# Antibody Fv variants against large ribosomal subunit protein bL12

Target, bL12: MSKEDILEAIASMSVMEVVELIEAMEEKFGVTAAAAVAAAPAAGGDAGAAAEEQTEFDLVLTSFGEKKVAVIKAVRGMTGQGLKEAKESVESAPTTLKEGLSKDEAEELKKQLEEAGATVEVK

Starting Fv (each chain numbered sequentially; H: marks heavy-chain residues, L: light-chain residues, and no prefix the target's): VH: QVQLVQSGAEVKKPGASVKVSCKASGYTFTSSLIHWVRQAPGQGLEWMGYILAPDGNAKYNEKFRGKATMTSDTSASTAYMELSSLRSDDTAVYYCARDGDDDFALGYWGQGTTVTVSS VL: DIVMTQSPSTLSASVGDRVTITCKASQDVENDLAWYQQKPGKAPKLLISDASKLQSGVPSRFSGSGSGTEFTLTISSLQPDDFATYFCQQYSYLPETFGQGTKLEIK

Predicted starting complex, target first:
């Protein structure tokens, strides 16, 4: 199914069906698409409201530190990568390991990597 | 020391399901992957996949996707593998295993759980 | 999937013999190869990791060599405890795969 086929199907959906699809996509992928759409009107409509918190975070491995094997094990556990791929990711630090995480997910994974001996940033 | 203790042998009829447990001790459960490996009678070893606990992520050998479901309970330091829609060719010994301390080979093994599927 | 082919499938030998078992990978797996020993009714036991790294508690008569696509397990002087089935395993790529096994029998 091509991207164009998907777009055509969405274009034929009712507004309620699109909302339901967005919610399903958000749940499946752990992201918030509605916040991006709401932000477009916020240029004119959100005066005086508290700033929205960042809802998507990236997990960046800055350094694997002194315990490279433990860090590779942790990376495999969170990415599901095969060993060669995980070794290459860790050895290429600084590198982004995961994108579009919730704050809780990103902090939990950061904690696991730090316990393994890595230096990590949540951006 | 590191131990993996599996649940006991199971005899099932075709169409049933079975859930094998693997209780870990002697290390921090979330610090290593738990792999599942099967061995049919008189056959070699087949890698089924692995899971790292708390978020339920698993990586499956595609041969077993839809047949096996791997889960864990971090508070109990226990990994599980459920086999669904059992057939006679699912008869095998099922092992859980963990990486060695300083490498990625399987240094620690459970004793195995025999699952027999007979009509 | 990476096919791991062991040879021979069965090997008869006597106590004191030097034995060599070969494992060939269908693709380059670097040094991400392990050797296991399995006795009937028991779980496999890790002997060698990373192609040549001898595991703690494994007798020094066991050794591993090779890289890439060809690997060898050698037992320098067979002992009665060594009669078992031996498997190689690559763990470089998913799915991880085992060789079909080599049964080492007493002559």

All structures and binding outcomes here are computed predictions, not measurements.

## 1. H:D102A and L:D32S

With H:D102A and L:D32S together, interaction with the target is predicted to be essentially unaffected. In CDR-H3, H:Asp102 only grazes Val69 and Lys73, and alanine does likewise. In CDR-L1, L:Asp32 rests against Leu83 and forms a salt bridge with Lys87, whereas the smaller, neutral serine hardly reaches either. That bridge may contribute little, although the paired edits could mask each other. The starting design remains the reference, the best design so far and the basis for the next variant.

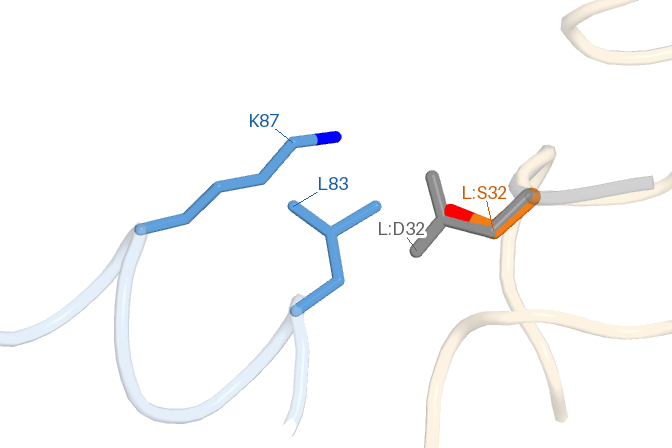
The L:D32S site, with the old side chain in gray, the new one in orange, and target residues Leu83 and Lys87 in blue. In every panel, a dashed line is a polar contact in that particular model; some don't hold up in repeat predictions, and the text doesn't count them.

## 2. H:D99E

Relative to the reference, H:D99E is predicted to bind better. In CDR-H3, H:Asp99 lies against Lys73 without forming a salt bridge. Glutamate carries the same charge one methylene farther out and pairs with Arg76. The extra reach probably lets the carboxylate meet a positive charge on the target helix that aspartate cannot. H:D99E is carried forward into the reference.

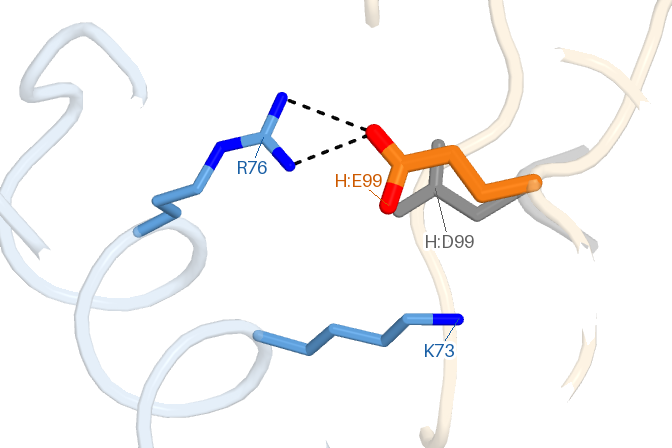
The H:D99E site with target residues Lys73 and Arg76.

## 3. L:D32S

Variant L:D32S is computed to be affinity-preserving. Serine again gives up the Lys87 salt bridge and most of the contact with Leu83, this time with no second edit to compensate. One possible reason is that an exposed ion pair gains little more than it costs to strip water from its charges. The reference keeps L:Asp32.

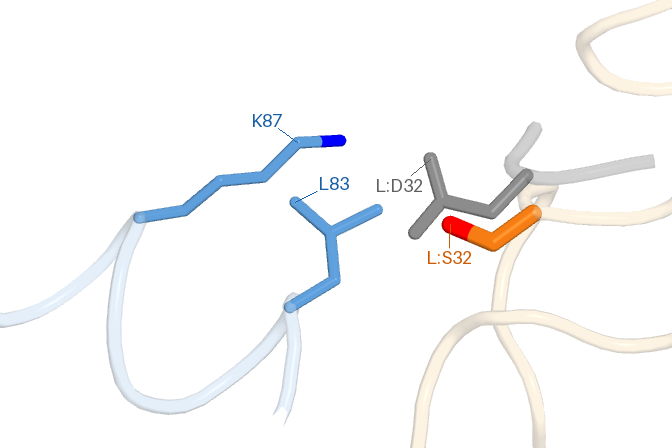
The L:D32S site with target residues Leu83 and Lys87.

## 4. L:Y93F

Upon L:Y93F, the complex is expected to form about as readily as before. In CDR-L3, L:Tyr93 leans on Lys84 and also hydrogen-bonds to it. Phenylalanine keeps the ring contact but lacks the hydroxyl for the hydrogen bond, which therefore seems dispensable. The reference is unchanged.

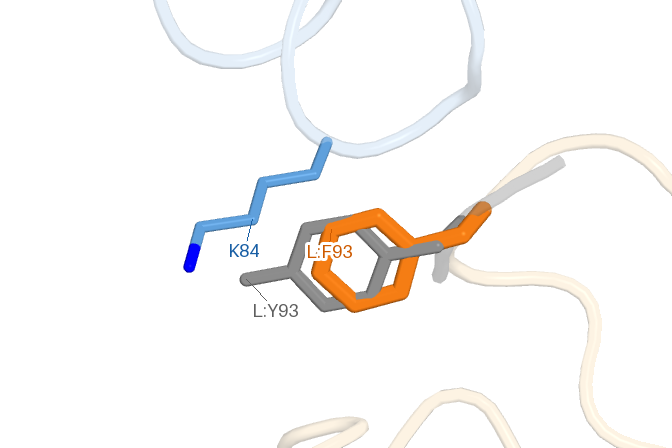
The L:Y93F site with target residue Lys84.

## 5. H:S32E and L:E30D

The variant combining H:S32E and L:E30D is modelled as an improved binder. In CDR-H1, H:Ser32 scarcely reaches Lys73, while glutamate lies along that lysine and forms a salt bridge with it. In CDR-L1, shortening L:Glu30 to aspartate preserves the bridge to Lys84. Elsewhere, H:Glu99 comes into contact with Lys73, and L:Tyr93 loses its hydrogen bond to Lys84.

The added charge pairing at Lys73 is a plausible source of the gain, but this variant cannot separate the two edits. Both enter the reference.

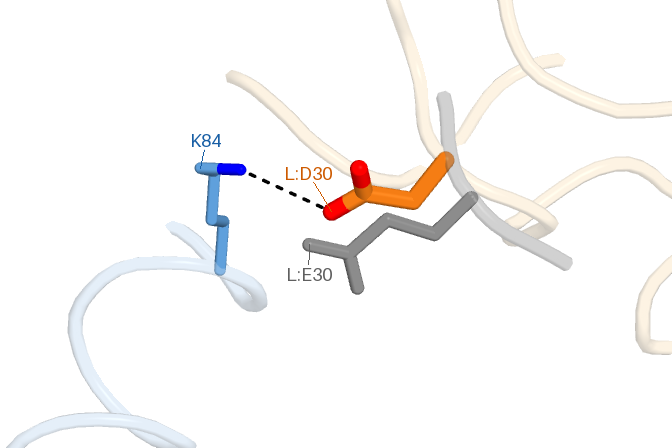
The L:E30D site with target residue Lys84.

## 6. H:E32W and L:D32F

In the modelled complex, the variant with H:E32W and L:D32F binds far less favorably than the reference. Each edit replaces an acid with an aromatic ring. H:Trp32 still touches Lys73, and L:Phe32 sits against Leu83 and Lys87, but the salt bridges from these positions to the lysines disappear.

Nonpolar bulk appears to be a poor substitute for negative charge on this basic surface, though each edit's share of the loss is unknown. Neither is kept.

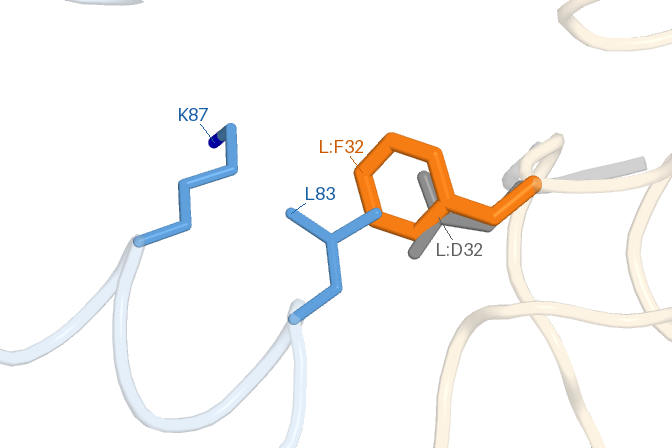
The L:D32F site with target residues Leu83 and Lys87.

## 7. H:N57R

Under H:N57R, interaction with the target is predicted to be disfavored. In CDR-H2, H:Asn57 makes only a glancing contact with Gly77. The longer arginine reaches Met78, but it also brings a positive charge close to Lys98 of the target, and the salt bridge between L:Glu96 and Arg76 is lost. Repulsion and the missing bridge may together outweigh the added contact. The reference retains H:Asn57.

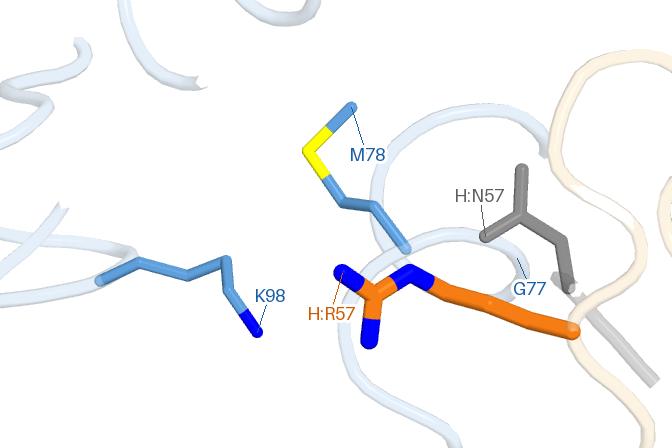
The H:N57R site with target residues Gly77, Met78 and Lys98.

## 8. H:E99D

Compared with the reference, H:E99D is expected to bind far worse. In the current reference, H:Glu99 lies against Lys73 and forms salt bridges with Lys73 and Arg76. Aspartate stays in touch with Lys73 but pairs with neither charge. Since the net charge is unchanged, this result supports the reading of variant 2: the acid here seems to need the length of glutamate. H:Glu99 stays.

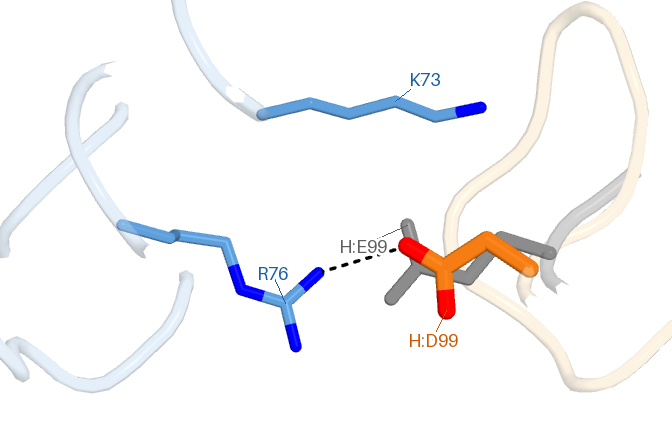
The H:E99D site with target residues Lys73 and Arg76.

## 9. L:Y93Q

Variant L:Y93Q is predicted to leave affinity about where it is. The tyrosine ring rests on Lys84, whereas glutamine finds no lasting contact with the target. The salt bridge from L:Asp30 to Lys84 also goes. The contacts alone do not explain why these losses cost so little, but together with variant 4 they suggest that side-chain interactions with Lys84 are secondary. The reference keeps L:Tyr93.

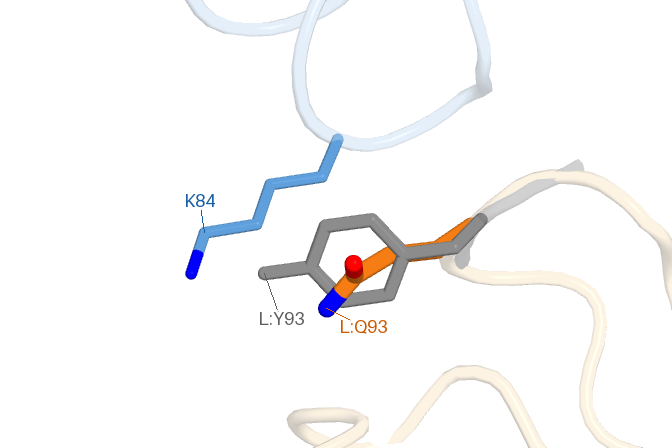
The L:Y93Q site with target residue Lys84.

## 10. H:F104Y

Upon H:F104Y, the complex is computed to form more readily. In CDR-H3, H:Phe104 nestles among Val69, Ile72, Lys73, Leu83 and Lys87, where aliphatic side chains and the hydrocarbon stems of lysines suit an aromatic ring. Tyrosine touches the same residues, so the contacts do not account for the gain. Its hydroxyl might suit the polar rim of this patch, but no new hydrogen bond is seen. H:F104Y joins the reference.

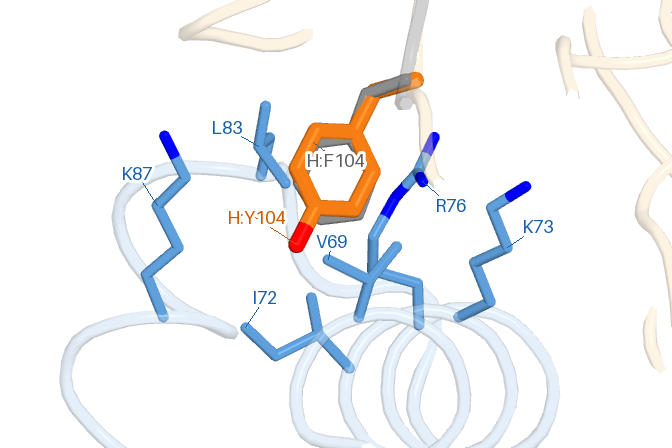
The H:F104Y site with target residues Val69, Ile72, Lys73, Arg76, Leu83 and Lys87.

## 11. H:L52F and H:Y104F

The variant carrying H:L52F and H:Y104F is modelled as a weaker binder. In CDR-H2, H:Leu52 sits over Gly77, and phenylalanine spreads onto Ala74 and Met78 as well. H:Phe104 keeps most of the tyrosine's contacts but loses Lys87. Elsewhere, H:Pro54 meets Gln112 and L:Tyr93 regains its hydrogen bond to Lys84, while H:Leu33 leaves Lys73 and L:Glu96 loses its bridge to Arg76.

Undoing the favorable edit of variant 10 probably contributes to the loss, so the effect of H:Phe52 itself remains uncertain. The reference is unchanged.

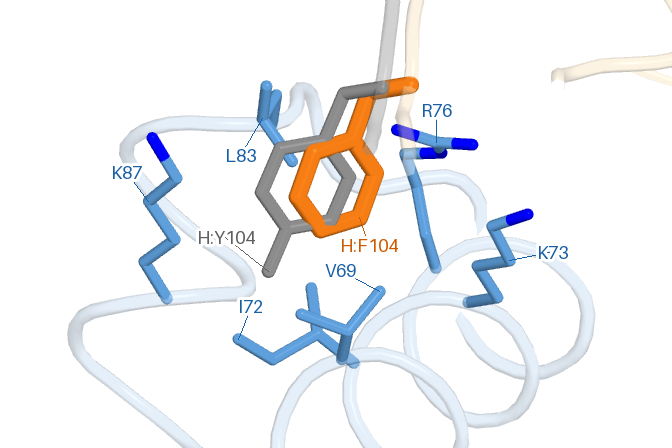
The H:Y104F site with target residues Val69, Ile72, Lys73, Arg76, Leu83 and Lys87.

## 12. H:L52Y and H:Y104H

In the computed complex, the variant with H:L52Y and H:Y104H binds less favorably than the reference. H:Tyr52 covers Ala74 in addition to Gly77. H:His104 keeps Ile72, Lys73 and Leu83 and adds a hydrogen bond to Arg76, but lets go of Val69 and Lys87. H:Pro54 again meets Gln112, and H:Glu99 loses its bridge to Lys73.

The smaller, more polar histidine may cover the nonpolar patch less well, or a ring at heavy-chain position 52 may shift the fit. The two effects cannot be separated here, and neither edit is kept.

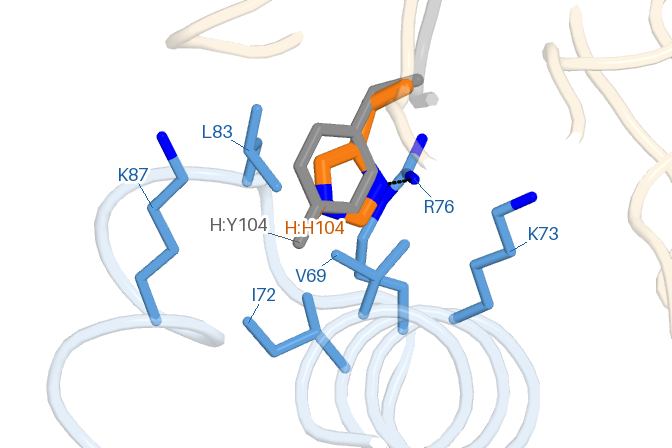
The H:Y104H site with target residues Val69, Ile72, Lys73, Arg76, Leu83 and Lys87.

## 13. H:E32F

With H:E32F, interaction with the target is expected to be disfavored. Phenylalanine lies against Lys73 as glutamate does, but it cannot form the salt bridge, and neighboring H:Leu33 loses its own contact with that lysine. This single edit supports what variants 5 and 6 suggest: negative charge at this position appears to matter beyond simple contact. The reference retains H:Glu32.

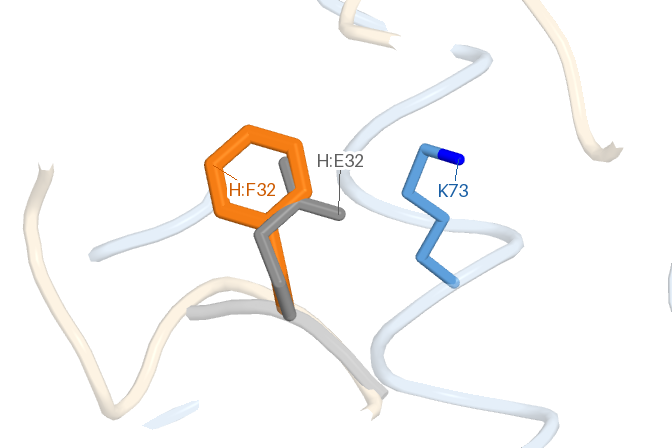
The H:E32F site with target residue Lys73.

## 14. H:L52Q

Relative to the reference, H:L52Q is predicted to bind worse. Glutamine still covers Gly77, but H:Glu32 and H:Leu33 no longer fit closely against Lys73, and the bridge from L:Glu96 to Arg76 is lost. Glycine leaves a bare stretch of helix, which a compact nonpolar side chain may cover better than a polar amide. A preference for leucine's shape would also fit variants 11 and 12, although they do not isolate it. H:Leu52 stays.

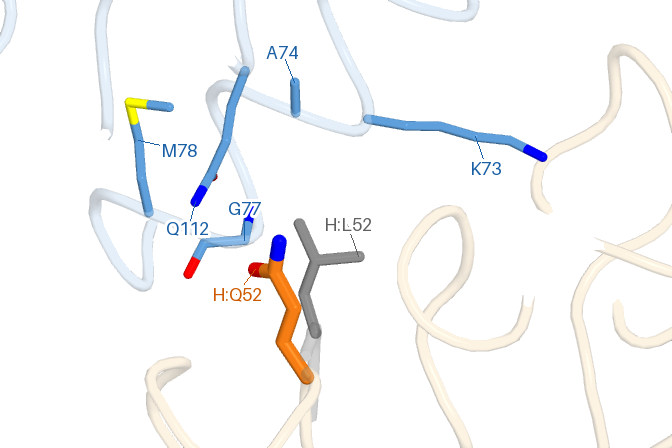
The H:L52Q site with target residues Lys73, Ala74, Gly77, Met78 and Gln112.

## 15. H:D102I

Variant H:D102I is computed to be affinity-preserving. In this reference H:Asp102 rests against Val69, while isoleucine, although hydrophobic, only brushes it. As with alanine in variant 1, removing the acid makes little difference, which suggests that this side chain contributes little. The edit is not carried forward.

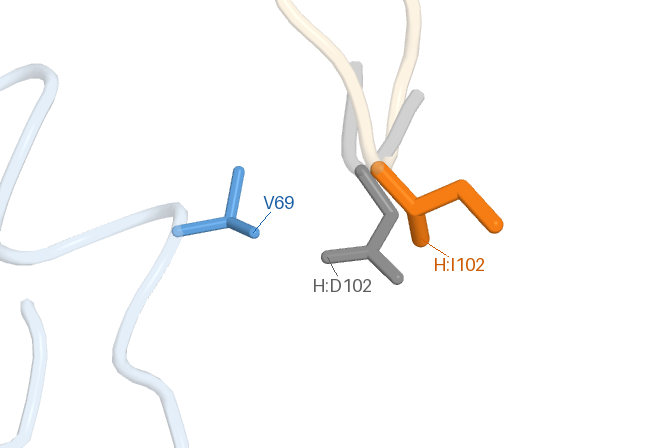
The H:D102I site with target residue Val69.

## The final design and what bL12 wants from a binder

The best design overall is variant 10, which carries H:S32E, H:D99E, H:F104Y and L:E30D. It is predicted to bind far better than the starting Fv, and its interface is modelled with confidence.

Final Fv: VH: QVQLVQSGAEVKKPGASVKVSCKASGYTFTSELIHWVRQAPGQGLEWMGYILAPDGNAKYNEKFRGKATMTSDTSASTAYMELSSLRSDDTAVYYCAREGDDDYALGYWGQGTTVTVSS VL: DIVMTQSPSTLSASVGDRVTITCKASQDVDNDLAWYQQKPGKAPKLLISDASKLQSGVPSRFSGSGSGTEFTLTISSLQPDDFATYFCQQYSYLPETFGQGTKLEIK

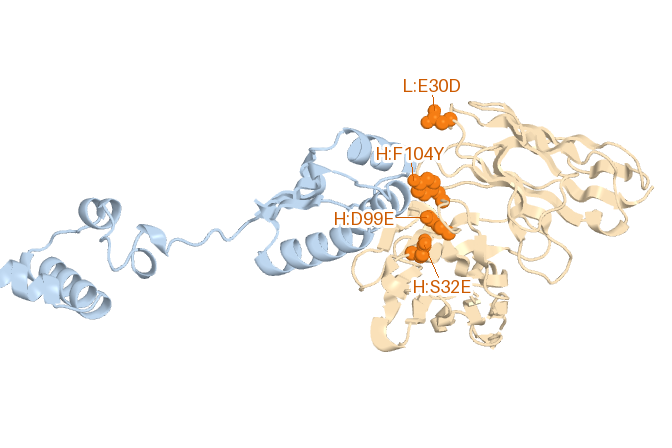
The whole final complex, with the target in pale blue, the binder in pale orange, and the side chains that differ from the start as orange spheres.

The predictions favor acids long enough to reach Lys73 and Arg76 on the target helix: H:Glu32 for Lys73, and H:Glu99 for both. L:Glu96 also pairs with Arg76, and although it is never edited, its bridge is missing in several poorer variants. Beside these charges, the predictions favor H:Tyr104 on the patch around Val69, Ile72 and Leu83, and the compact, nonpolar H:Leu52 over Gly77. Backbone hydrogen bonds from H:Gly100 and H:Asp103 to Lys73, and from L:Ser92 to Leu83 and Lys84, appear in both the starting and final designs, but their importance is untested.

H:Asp102, L:Asp32 and L:Tyr93 each tolerate at least one substitution with little predicted change. The predictions argue against shortening H:Glu99, replacing H:Glu32 with an aromatic ring, exchanging H:Leu52 for glutamine, or putting arginine at heavy-chain position 57, near Lys98 of the target.